The target is a tail assembly chaperone from Caudoviricetes sp.

Target sequence: MQKIKINATSIGREKPVVLPVTVANVKKTLEFQAKQYNDGKKLEKYFQDGQADTSDVDFLLDNNLVMANQLDNIVKYITDVLELTDEEVEKLNNASTNDVYTLSSEISSKFINPSGEEVEEGGTPSKPQQSINEH

Starting nanobody, numbered sequentially along the chain: QVQLVESGGGLVQAEGSLRLSCLVSGDMFGMNPMGWYRQAPGKQREFVARIIIGGSIKYADSVRGRFTISKDNSKKTLYLQMGSLQPEDTAVYYCRLVNFGDYWGQGTQVTVSS

In silico complex, binder last:
């Protein structure tokens, strides 16, 4: 069975966590990505012409709520996939937001591209032959 | 406090390529919506590309298929890979990050000669 390795030192796991690439773990990852994408889409109306006004109270409120909900989804995803203990969840909630986001990004990207190759987050708009390996 | 520093601009021949980088200081890089914008002399700043958490990416129609936005979370860097460059792509390119405020870099000049 194909496996991935995750560096989770930010929550006190000193050795890399080895996770099997199972239907269940891939499904959790796809569902997580869909939730993050759907939340992010709520901000699209503010960026359509590059003229979003950061003094706009509706934008600030929506951005804060999207970020808060995305953090909740990230903590839940990491907890579920790594099967965190209550103590480890406490460490995760006390970690920096960048560390938490980076951990979720490492986990999700490795389940999508389990070859072990490191890829940049993002996509290509029209080049199919390499886009799969870049994710 | 968030600071954005663009680099990678310069002079390039038509049909050439450039890679722009935007280094972000601060702890909020990975979660924040980010994008690239450009402003040619005498014109309004226009949208080029954006990326939002979860990987939602959008391009302006004028650059779709030629430009690629990406980010490297470990380096806290947003990228714009620009290919098949044309003289009309000549502009100052700005990186933008949005969190509790709206942050713009100082810009980097891209000049495409024919």
């Amino acid at each position: 069975m194909q496996k991935i390795k995750i560096n989770a030192t930010s929550i006190g796991r000193e050795k890399p966590v080895v996770l099997p690439v199972t239907v269940a773990n891939v499904k959790k990852t796809l569902e997580f990505q869909a939730k993050q994408y759907n939340d992010g889409k709520k901000l699209e109306k503010y960026f359509q012409d590059g003229q979003a006004d950061t003094s706009d109270v509706d934008f600030l409120l929506d951005n804060n709520l999207v970020m808060a909900n995305q953090l909740d989804n990230i903590v839940k995803y990491i907890t579920d996939v790594l099967e965190l203990t209550d103590e480890e969840v406490e460490k995760l909630n006390n970690a920096s937001t960048n560390d938490v986001y980076t951990l979720s990004s490492e986990i999700s990207s490795k389940f999508i591209n389990p070859s072990g190759e490191e890829v940049e987050e993002g996509g290509t708009p029209s080049k199919p032959q390499q886009s799969i390996n870049e994710h | 406090q968030v600071q954005l520093v663009e680099s990678g601009g310069g002079l390039v021949q038509a049909e050439g390529s450039l890679r722009l980088s935007c280094l972000v200081s601060g702890d909020m890089f990975g979660m924040n919506p980010m994008g690239w914008y450009r402003q040619a002399p005498g014109k309004q700043r226009e949208f080029v590309a954006r990326i939002i958490i979860g990987g939602s990416i959008k391009y302006a129609d004028s650059v779709r298929g030629r430009f690629t936005i990406s980010k490297d979370n470990s380096k806290k860097t947003l990228y714009l890979q620009m290919g098949s460059l044309q003289p009309e792509d000549t502009a100052v390119y700005y990186c933008r990050l949005v969190n509790f405020g709206d942050y713009w870099g100082q810009g980097t000049q891209v000049t495409v000669s024919s």

All structures and binding effects here are computed, and none has been tested experimentally.

## Round 1

The binder took four changes: Gly30 to Asp and Asn32 to Met in CDR1, Lys58 to Pro in CDR2, and Gly101 to Leu in CDR3. The starting design had no reliable placement on the target, so their original contacts were unknown. The variant scored below it and was dropped, with no dependable contacts to explain why.

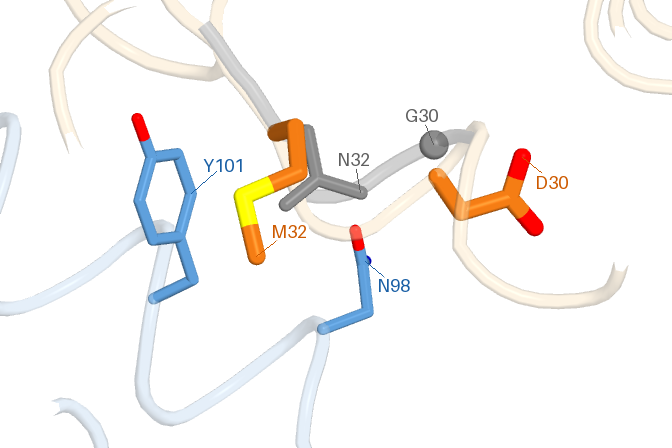
Gly30 to Asp and Asn32 to Met near target Asn98 and Tyr101, with old side chains gray, new ones orange and target residues blue. The close-ups each come from a single predicted structure, whose polar contacts are dashed; the description keeps to bonds found in a majority of the models.

## Round 2

In CDR2, Ile53 to Leu moved the branch point of a side chain with no known partner. The variant scored level with the start, which remained the running best. Its placement was still uncertain.

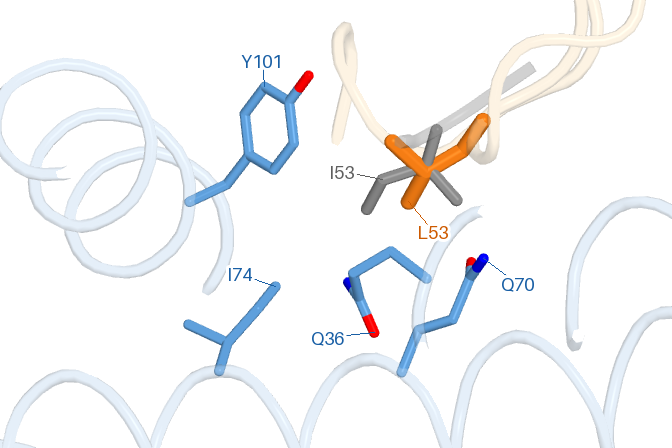
Ile53 to Leu, with target Gln36, Gln70, Ile74 and Tyr101.

## Round 3

Tyr59 to Asp replaced a CDR2 aromatic ring, also without assigned contacts, with an acid. Predicted binding was essentially unchanged. No clear binding mode emerged, and Tyr59 stayed.

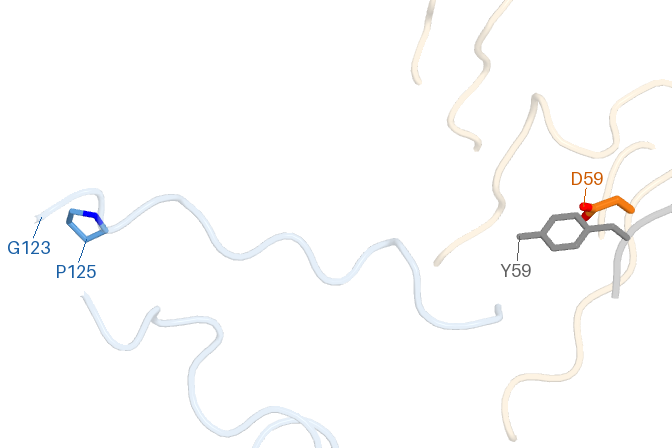
Tyr59 to Asp beside target Gly123 and Pro125.

## Round 4

Asp27 to Pro removed a charge and constrained the CDR1 backbone at a position with no established contacts. This was expected neither to help nor to hurt. The complex remained poorly defined, and the change was set aside.

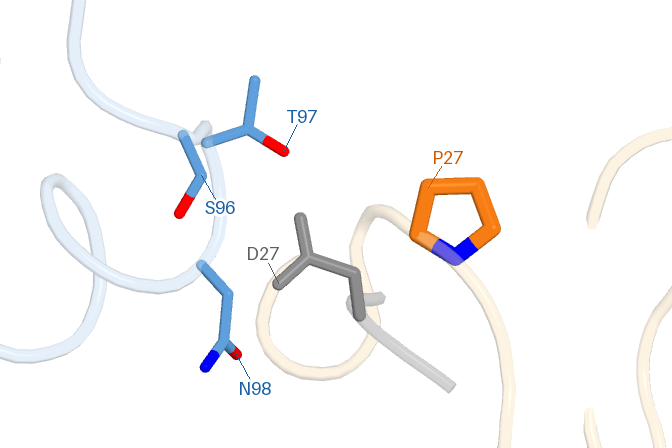
Asp27 to Pro near target Ser96, Thr97 and Asn98.

## Round 5

In CDR3, Phe100 to Leu exchanged a ring of unknown role for a smaller hydrophobe. The model showed no real gain or loss. With the placement still unresolved, the start remained the running best.

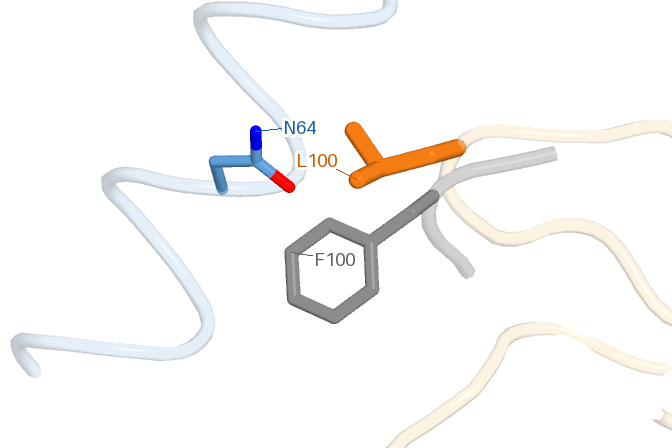
Phe100 to Leu beside target Asn64.

## Round 6

Ile52 to Leu reshaped another CDR2 side chain whose partners were unknown. The modelled interface improved, and this became the running best. The binder now had a credible placement, with Leu52 resting against target Leu43, Glu44 and Phe47. Leucine branches farther from the backbone than isoleucine, which may have suited this largely hydrophobic helical patch.

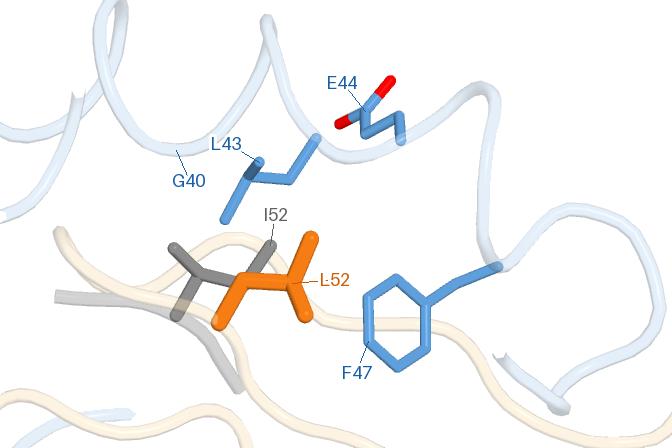
Ile52 to Leu among target Gly40, Leu43, Glu44 and Phe47.

## Round 7

This round combined Phe29 to Arg, Ser56 to Trp, Phe100 to His and Asp102 to Thr. Phe29 had grazed target Asn98, and Ser56 had hydrogen-bonded to target Glu44. Phe100 and Asp102 had leaned on target Asn64 and Thr54, respectively. The result was a large predicted loss, and the set was discarded. The placement became unreliable, perhaps because all the CDRs were disturbed at once.

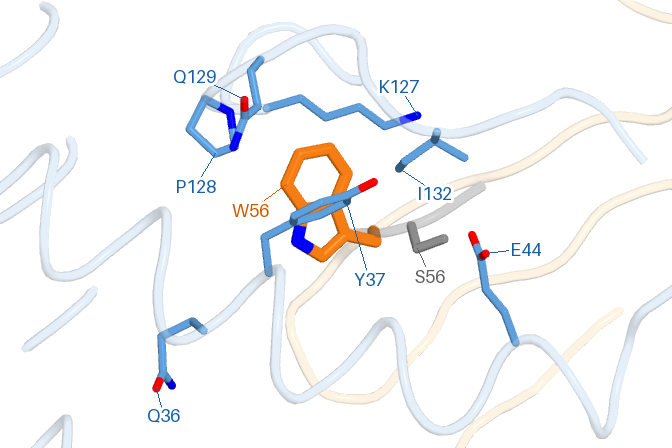
Ser56 to Trp, with target residues including Gln36, Tyr37 and Glu44.

## Round 8

Leu52 to Lys and Ser56 to Val altered the CDR2 residue lying against target Leu43, Glu44 and Phe47 and the one hydrogen-bonded to Glu44. The pair scored far below the running best, which stood. No dependable placement survived. A charge may have been unwelcome on the hydrophobic patch, and valine lacked serine's hydroxyl, but the effects could not be separated.

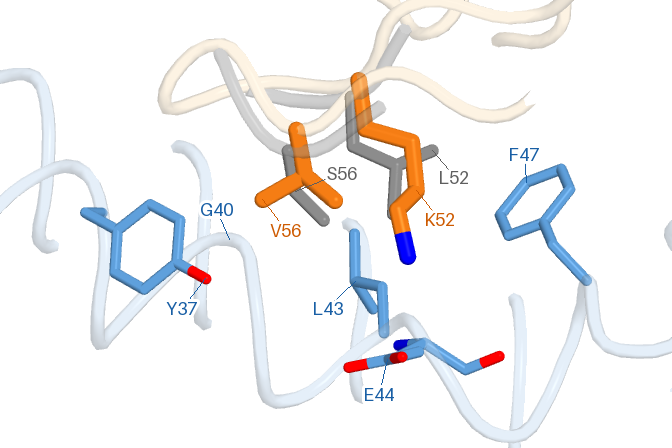
Leu52 to Lys and Ser56 to Val, with target Tyr37, Leu43, Glu44 and Phe47.

## Round 9

Gly30 to Leu added a side chain where CDR1 had only brushed target Asn98 and Tyr101. The change was expected to hurt and was not kept. The placement turned uncertain, possibly because the loop, with its neighbors as they then were, needed glycine's small size or flexibility.

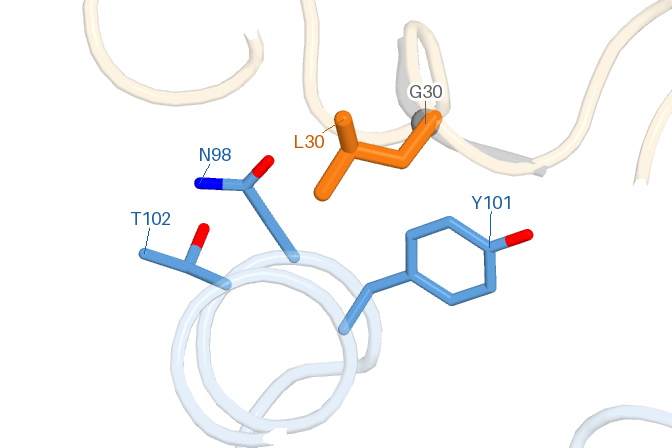
Gly30 to Leu near target Asn98, Tyr101 and Thr102.

## Round 10

Phe29 to Arg and Gly30 to Met came with Arg50 to Asp and Gly54 to Ser. The CDR1 pair had lightly touched the target around Asn98. In CDR2, Arg50 had rested on target Phe47, and Gly54 had skimmed target Gln36, Tyr37 and Gln70. The modelled interface deteriorated sharply, and the running best stood. No reliable contacts remained, though an acid beside the target's Phe47 ring was one plausible cost.

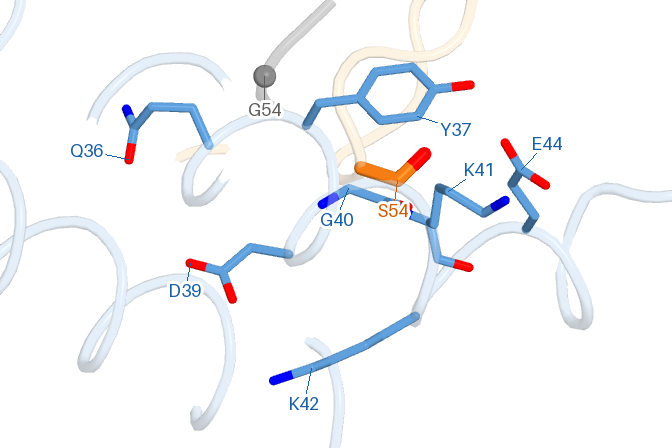
Gly54 to Ser overlaid on the earlier pose, near target Gln36, Tyr37 and Gly40.

## Round 11

The changes were Phe29 to Pro, Leu52 to Ile, Ile53 to Met and Gly54 to Arg. Leu52 had covered the target's Leu43 patch and Ile53 its Val66 and Gln70, while Phe29 and Gly54 had made only glancing contacts. This variant scored below the running best and was dropped. Its placement was unclear, which fitted the reversal of round 6, although the other changes could have contributed.

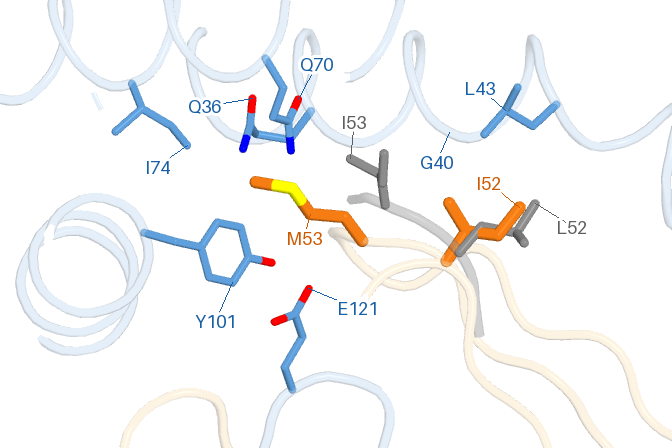
Ile53 to Met and Leu52 to Ile overlaid on the earlier pose, with target Leu43, Gln70 and Ile74.

## Round 12

Ser56 to Ala removed the hydroxyl that had bonded to target Glu44. A predicted loss followed, so serine stayed. The binder no longer settled convincingly, suggesting that the bond helped hold this version of CDR2 in place.

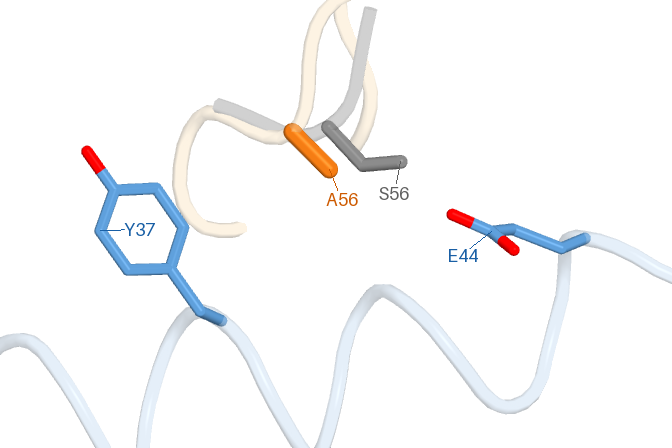
Ser56 to Ala beside target Tyr37 and Glu44.

## Round 13

Gly30 to Glu, Asn32 to Gly, Gly54 to Asp and Asp102 to Glu were made together. Both glycines had touched the target only lightly, Asn32 had grazed target Met67, and Asp102 had sat against target Thr54. The combination was expected to hurt substantially and was discarded. It left no trustworthy placement. Added negative charge against an acidic target, or altered loop flexibility, might have been responsible.

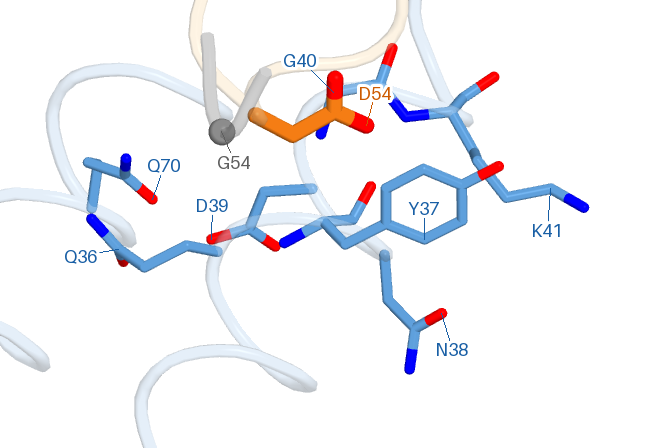
Gly54 to Asp overlaid on the earlier pose, near target Gln36, Tyr37 and Gln70.

## Round 14

Ile53 to Pro was paired with Ser56 to Ala. Ile53 had contacted target Val66 and Gln70, and Ser56 had bonded to target Glu44. The pair scored far above the running best and replaced it. Pro53 now lay against target Leu43 and Ala56 against target Tyr37, while binder Met31 reached target Ile74.

Since Ala56 alone had been unfavorable, proline evidently made the difference, perhaps by fixing a loop shape that no longer needed the serine bond. Proline was never tried alone.

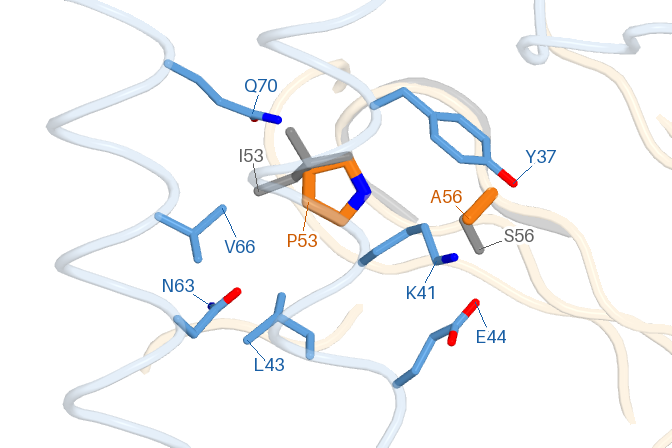
Ile53 to Pro and Ser56 to Ala, with target residues including Tyr37, Leu43, Glu44 and Gln70.

## Round 15

This round brought Gly30 to Leu, Met31 to Leu, Arg50 to Tyr and Phe100 to Arg. Gly30's backbone had hydrogen-bonded to target Tyr101, and Met31 had spanned target Met67, Gln70, Leu71, Ile74 and Tyr101. Arg50 had skimmed target Glu44 and Phe47, and Phe100 had rested on target Asn64. Together they gave a predicted gain and were all carried forward.

Leu30 packed against target Tyr101, Leu31 against target Met67, Leu71 and Tyr101, and Tyr50 against target Phe47 and Gly50. Arg100 had no consistent partner. Elsewhere, binder Pro53 gained a backbone hydrogen bond to target Gln70, binder Ala56 met target Lys41, and the binder's own Phe47 met target Asp49, while binder Asn73 left target Tyr101. Better hydrophobic coverage was a plausible reason, but no single change could be credited. Leu30, unfavorable in round 9, was at least tolerated in this setting.

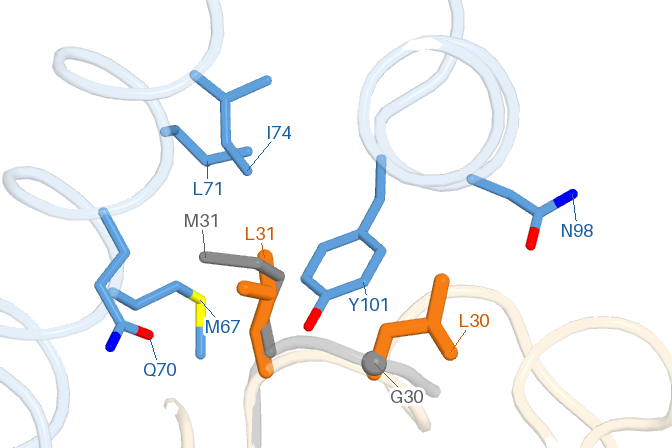
Met31 to Leu and Gly30 to Leu, with target Met67, Leu71, Ile74 and Tyr101.

## Round 16

Val98 to Ile enlarged a CDR3 residue that had sat against target Phe47 and Phe59. The modelled interface improved, giving a new running best. Ile98 kept the same partners, and its extra carbon probably filled the space by those rings more snugly. Binder Asn32 also gained a hydrogen bond to target Asn63, binder Leu52 reached target Lys41, and binder Asn73 returned to target Tyr101.

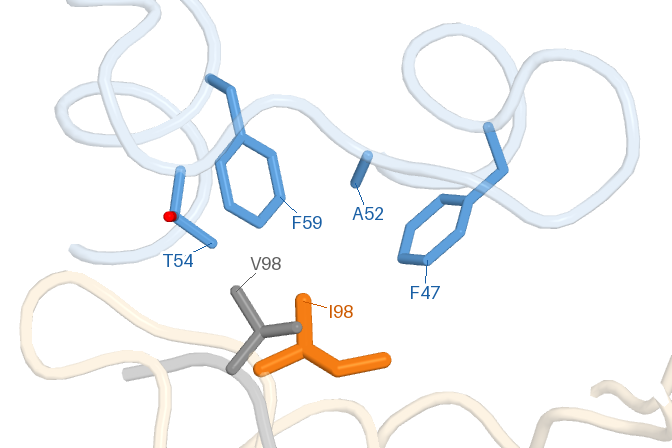
Val98 to Ile, with target Phe47, Ala52, Thr54 and Phe59.

## Round 17

Pro33 to Asp in CDR1 accompanied Asp102 to Ser in CDR3. Pro33 had nestled against target Leu43 and Phe47, and Asp102 had both touched and hydrogen-bonded to target Thr54. The predicted loss was large, and neither change was kept. The placement became unreliable. Putting a charge on the hydrophobic patch was a likely cost, though disturbing the Thr54 bond may also have mattered.

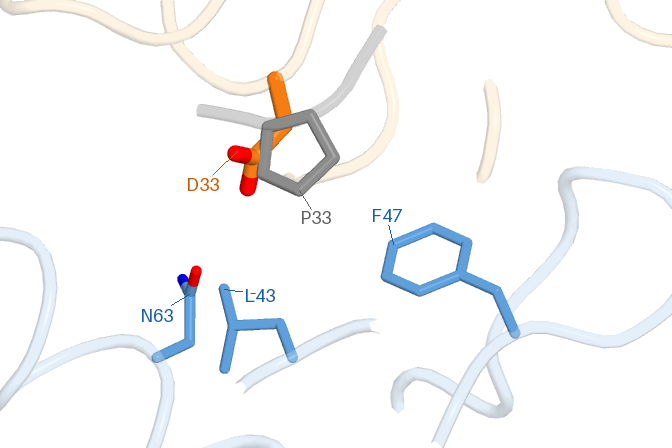
Pro33 to Asp beside target Leu43, Phe47 and Asn63.

## What the predictions favor

The round 16 design was the best overall, scoring far above the start with a confidently modelled interface.

Final sequence: QVQLVESGGGLVQAEGSLRLSCLVSGDMFLLNPMGWYRQAPGKQREFVAYILPGGAIKYADSVRGRFTISKDNSKKTLYLQMGSLQPEDTAVYYCRLINRGDYWGQGTQVTVSS

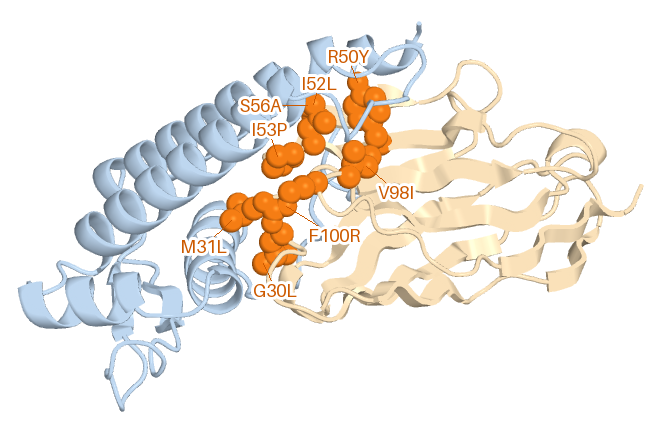
The final complex, with the target pale blue, the binder pale orange and side chains differing from the start as orange spheres.

The predictions favor nonpolar cover for target Leu43, Phe47 and Phe59, supplied by binder Pro33, Tyr50, Leu52, Pro53 and Ile98. Leucine at 52 and isoleucine at 98 have the clearest support, each having given a predicted gain alone. Proline at 53 is best kept together with the small Ala56, which meets target Tyr37 and Lys41. A second patch, target Met67, Leu71 and Tyr101, accepts leucines at binder positions 30 and 31.

Polar contacts surround this core: binder Asn32 bonds to target Asn63, and binder Asp102 to target Thr54. The framework contributes too, including a salt bridge from binder Arg19 to target Glu120. Binder Asp72 sits near the like charges of target Glu118 and Glu120, but was never varied.

The predictions argue against charges at binder positions 33 and 52, an acid at 50, and replacing Gly54, although all that evidence comes from combined changes. They also caution against judging a change in only one setting, since Ala56 and Leu30 each scored below the running best alone, yet both belong to the best design.